Mutations in a helical minibinder against a Simiduia histidine kinase

The starting design is a 76-residue minibinder that lays its second and third helices against a helical surface of a multi-sensor hybrid histidine kinase from Simiduia. All structures and binding outcomes here are computed predictions, with no measurements behind them.

Target sequence, possibly a single domain: MTSSSQPVDLATLQALFGDDHGLRLSILDEFCATTELYLSEFEAASTITAVGAVAHKLKSSARTVGANDLADICAGLEAAAKSGQQSVVDQLVPRLAPEIKKVSAFVASLPRT

Starting binder: SFAEELLELIKEVAKALLEKKDKFPEKDRKAKEQFVDFVEDLLEDVEEEEVERSKRFYLFHDRVAKKIIKRILKMQ

Modelled complex:
């Protein structure tokens, strides 16, 4: 069984909050709800600078919860936006929704009671 | 304002980390690393005006920071 490929590294939240599973779930649920807002902002972004600004914010939240693959996509978007590399931005933006879906499905699979 | 309170809380976390620097238990080293990463991310990247405009994106960070400071203060 390989645990290193999970979309969220729960060890991050265990380090931050200890063994409080209810708090971890609450934090993860809030993160997932927030990603829906981020996706709306990405769709509304009309400039490469605007894309970079949204990616910057999502990167911070994703690192905090241990969603490191999502954070890596956002870091790539931020760097590409700063360099004016529109073709790289166009390659990375489509990866956001699938990765967010992986994170949400993972969180939904966690025990609630 | 919310933004002023959040940024002040992040500075309080940073201050607490500095006051404990060599006194962190070895068993909590991973927690310390995550606390430092959290503080550095927010101190480097967070502007008061952006937080105020985007409060709902930062409620998450406010909740995390409040828990972190509580844990730091309880650590021996």

On binder helix 3, F60 sits among target I27, E30, F31, S61, T64 and V65, while F57 lies against target L37, Y38 and E41. Binder R63 forms a salt bridge with target E30, and helix 2 covers target A15 and L16.

The first mutant combines A31R, E50D and L59F. Binder A31 rests on target A15, E50 grazes target K57, and L59 has no steady partner. Computed binding drops sharply, and the starting design stays. No reliable pose emerges. Arginine may crowd target A15, but the three effects cannot be separated.

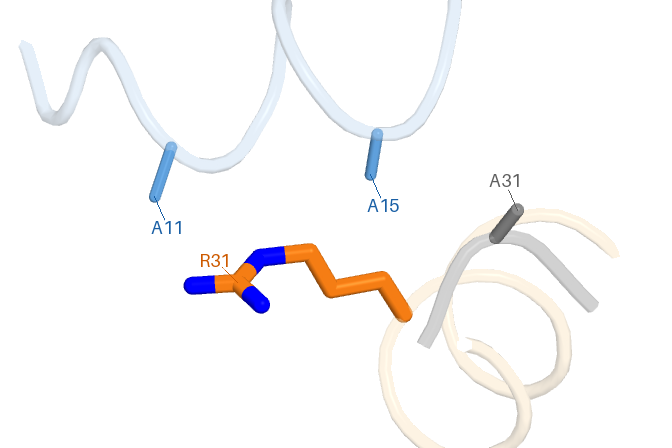
A31R laid onto the earlier pose beside target A11 and A15, with the old side chain gray, the new one orange and target residues blue. Each close-up shows one of several predicted models, with close polar atoms joined by dashes; the text follows the consensus of the predictions, so the two can differ.

H61F replaces a helix 3 histidine that hydrogen-bonds to target S60 and touches S61. The predicted effect is large and positive, making this the running best. Phenylalanine packs against both serines, and binder K32 gains contact with target A15 and L16. This patch seems to suit a nonpolar ring, which is cheaper to bury than histidine.

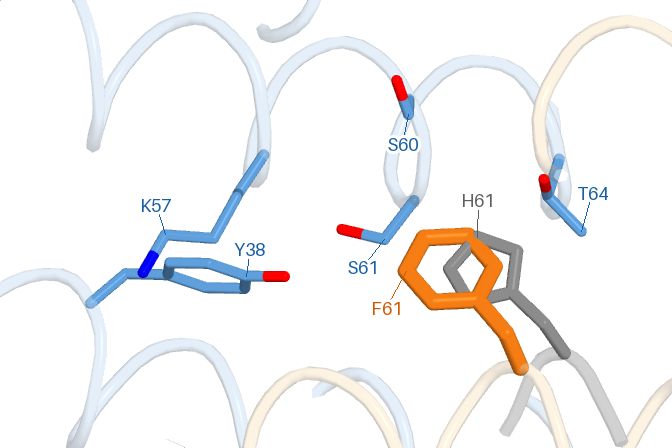
H61F among target Y38, K57, S60, S61 and T64.

F57I exchanges a helix 3 ring, now lying on target Y38 and K57, for a branched side chain. The mutant underperforms badly in silico and is dropped. It cannot be placed with confidence, so contacts offer no explanation, though this version of the interface may depend on the ring.

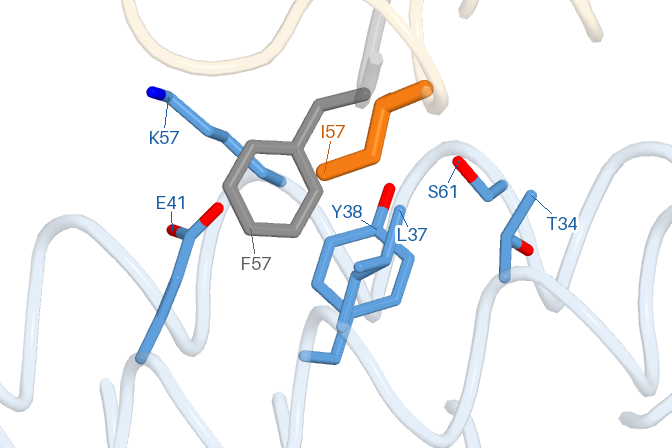
F57I near target L37, Y38, E41 and K57.

A14K, F38D and K67A come together. Binder A14, on helix 1, has no steady contact; F38, on helix 2, leans on target R63; and K67, on helix 3, touches target L23 and I27. Computed binding goes up, and all three are carried forward. D38 forms a salt bridge with target R63, A67 meets target F17 and L23, and K14 remains unengaged. Charge pairing and removal of a lysine from a hydrophobic patch are both plausible contributors, but neither is isolated.

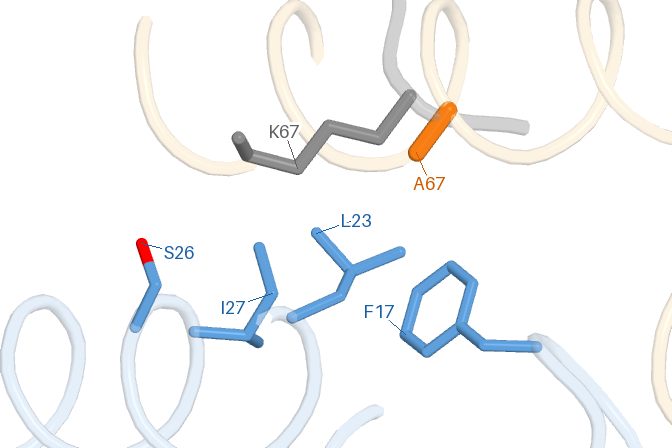
K67A beside target F17, L23, S26 and I27.

Next are A31H, K32H and R71I. Binder A31 brushes target A15 and L16, while K32 and R71 hydrogen-bond to the target backbone at A15 and F17, respectively. The predicted effect is neutral, and the running best stands. H31 bonds to target T12, H32 touches target L16, and I71 stays on target F17. New contacts may offset the lost backbone bonds.

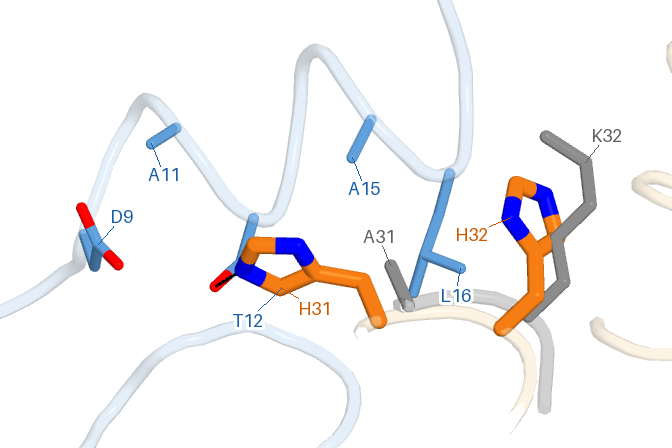
A31H and K32H near target T12, A15 and L16.

F57I is tried again on the binder carrying K14, D38 and A67, where the ring contacts target L37, Y38 and E41. It outperforms the running best in silico and is kept. Isoleucine holds target L37 and Y38, and binder S54 gains a hydrogen bond to target E41, perhaps using the freed space. The reversal suggests that the intervening mutations steady the interface enough to make the ring dispensable.

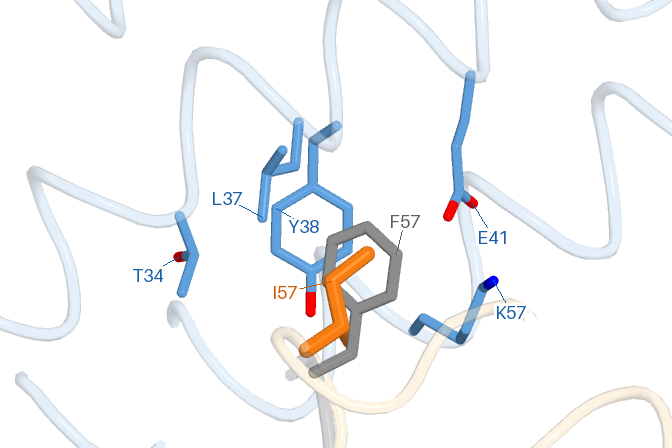
F57I beside target T34, L37, Y38, E41 and K57.

K32M removes a helix 2 amine that bonds to the backbone of target A15 and L16. Computed binding holds level, and lysine is retained. Methionine still lies on target L16, and binder R71 takes over the backbone bonds, which may compensate.

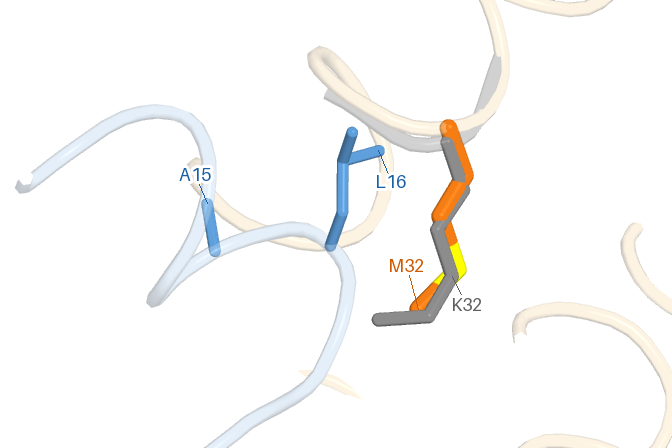
K32M next to target A15 and L16.

R56P replaces a helix 3 arginine that pairs with target E30 and touches L37. Little changes in silico, and the mutation is not adopted. Proline keeps the contact with target L37, suggesting that this salt bridge contributes little.

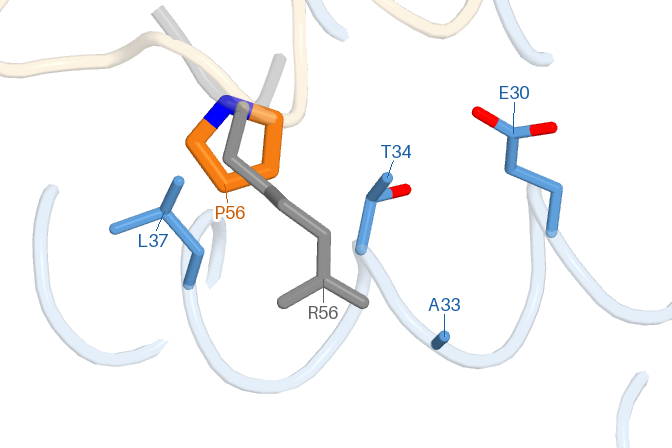
R56P near target E30, A33, T34 and L37.

D38E lengthens the acid paired with target R63. The predicted effect is negligible, so aspartate stays. Glutamate hydrogen-bonds to target S60 instead, apparently an even trade of polar contacts.

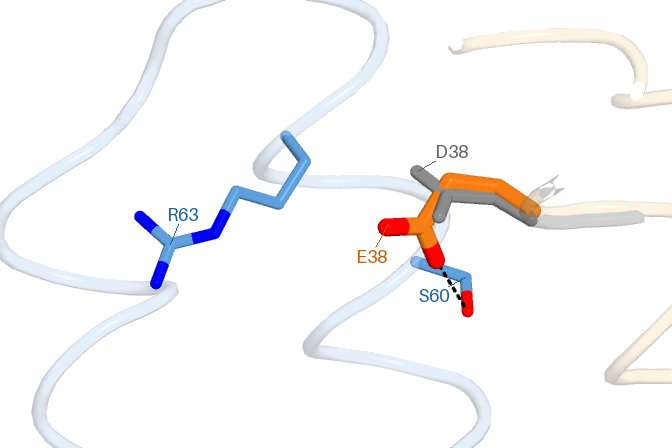
D38E with target S60 and R63.

R71M alters a helix 3 residue that lies on target F17 and bonds to its backbone. Computed binding is about the same, leaving the running best in place. Methionine covers target L16 and F17, so nonpolar packing may stand in for the hydrogen bond.

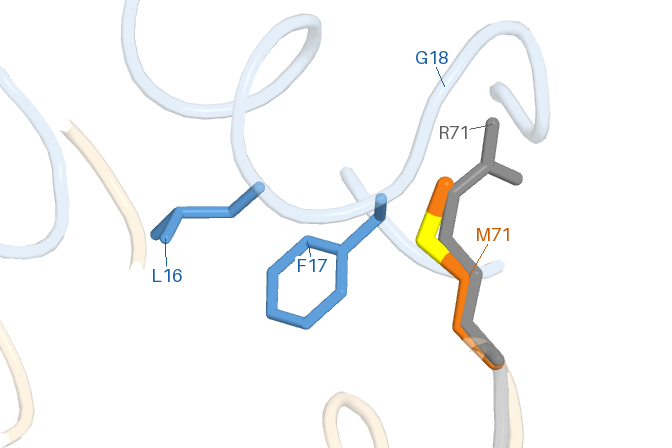
R71M beside target L16, F17 and G18.

R56W puts a bulky ring in place of the arginine at target E30 and L37. The predicted effect is strongly negative, and the mutant is discarded. Tryptophan reaches target T34, L37, Y38, E41 and K57, but binder K32, D38 and L42 lose interactions with target L16, R63 and H56, respectively. Accommodating the ring probably shifts the binder and loosens helix 2.

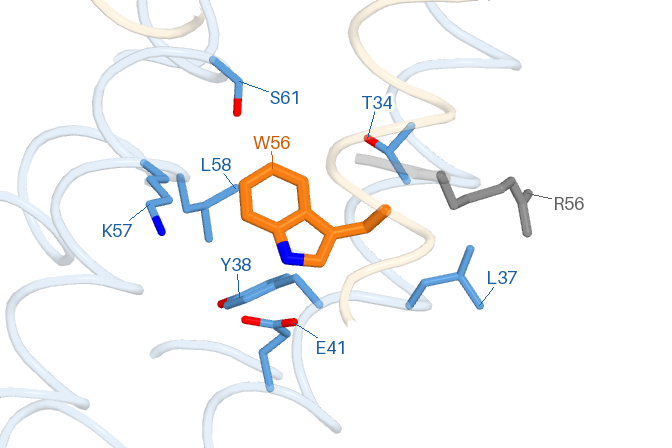
R56W among target T34, L37, Y38, E41 and K57, with the old binder laid onto the new pose.

Q34M changes a helix 2 glutamine that only skims target R63. The mutant ties with the running best in silico and is set aside. Methionine packs against that arginine, while binder R56 loses target E30 and L37, possibly cancelling any gain.

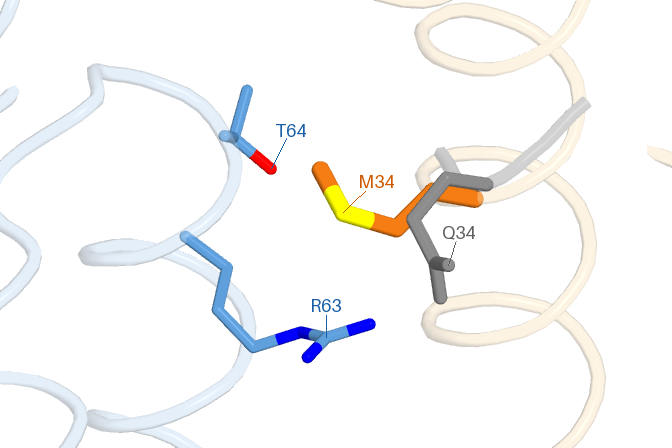
Q34M near target R63 and T64.

D28A trims a helix 2 aspartate resting on target A15. Computed binding hardly moves, and aspartate remains. Alanine makes only glancing contact, which suggests that this peripheral site matters little.

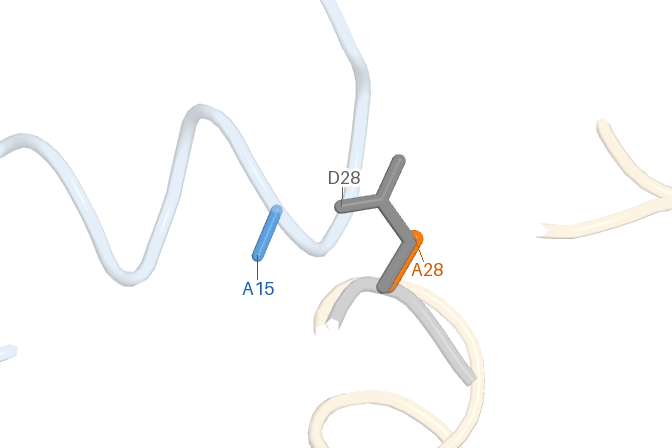
D28A beside target A15.

Another mutant joins D45S, R56P and V64A. Binder D45, in a loop, now has no steady partner; R56 engages target E30 and L37; and V64, on helix 3, touches target F17, I27 and T64. Computed binding goes down, and none is kept. S45 bonds to target H56 and P56 holds target L37, but A64 retains only target F17. Binder L42 and E50 also lose contacts with target H56 and K57. Since R56P alone is neutral, the cost probably comes from the loop change, the thinner packing or the combination.

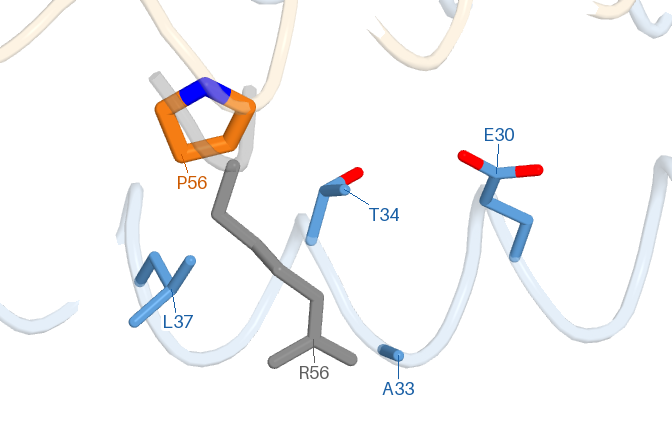
R56P alongside target E30, A33, T34 and L37.

D28S, R63A and V64A follow. Binder D28 touches target A15, binder R63 engages target S26, I27 and E30, and V64 sits on target F17, I27 and T64. The net predicted effect is neutral, and the running best is unchanged. S28 bonds to the backbone of target A15, while both alanines give up contacts. V64A is thus tolerated in this combination, perhaps through compensation.

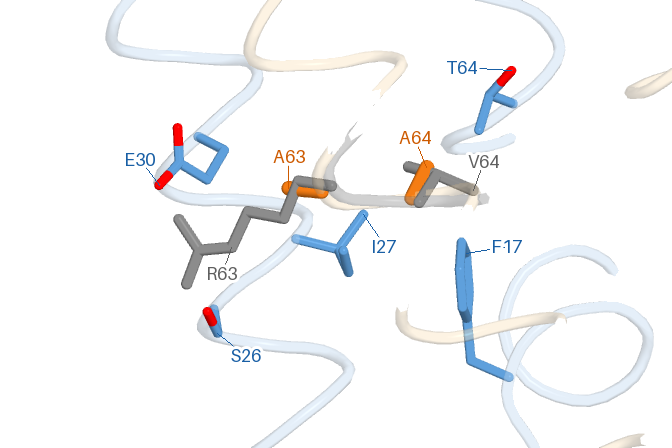
Binder V64A and R63A near target F17, S26, I27, E30 and T64.

F60L shrinks the ring seated among target I27, E30, F31, S61, T64 and V65. The mutant performs comparably in silico, and phenylalanine stays. Leucine keeps target I27, E30 and F31, so partly filling this hydrophobic site may suffice.

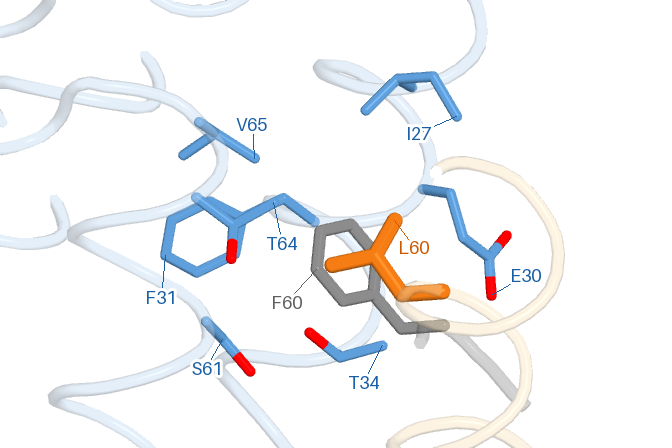
F60L among target I27, E30, F31, S61, T64 and V65.

E50Y replaces a helix 3 glutamate that forms a salt bridge with target K57. Computed binding shows no clear change, and the mutation is not retained. Tyrosine hydrogen-bonds to the same lysine and lies along it, plausibly balancing the loss of that bridge and of the one between binder D38 and target R63.

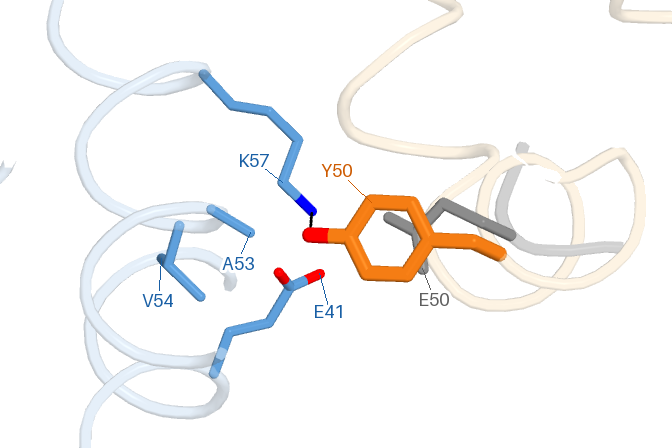
E50Y near target E41, A53, V54 and K57.

The best design overall carries A14K, F38D, F57I, H61F and K67A. It far outperforms the start in silico, and its interface is confidently predicted.

Final binder: SFAEELLELIKEVKKALLEKKDKFPEKDRKAKEQFVDDVEDLLEDVEEEEVERSKRIYLFFDRVAKAIIKRILKMQ

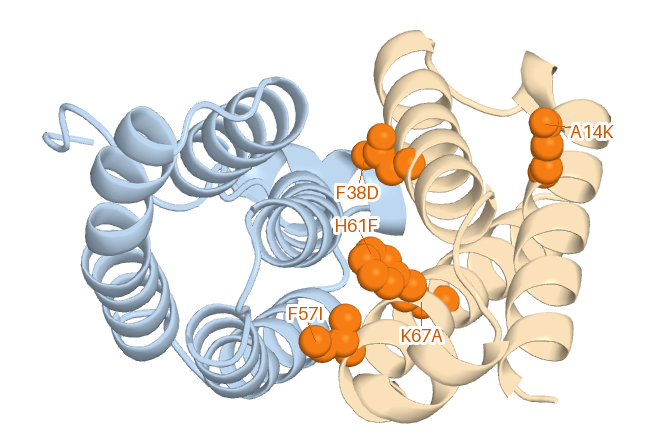
The final complex, with the target pale blue, the binder pale orange and side chains that differ from the start as orange spheres.

For this target, the predictions favor a nonpolar face on binder helix 3. The clearest preference is phenylalanine over histidine at 61, against target S60 and S61. Position 60 accepts phenylalanine or leucine, while V64 and A67 cover the patch around target F17, L23 and I27. Isoleucine at 57 suits target L37 and Y38, but is favored only once K14, D38 and A67 are present. An acid at binder 38 complements target R63 or S60, and binder positions 28, 32, 34, 50 and 71 tolerate the single substitutions tried. The predictions argue against tryptophan at 56, despite its broad contact, and against two combinations: A31R with E50D and L59F, and D45S with R56P and V64A.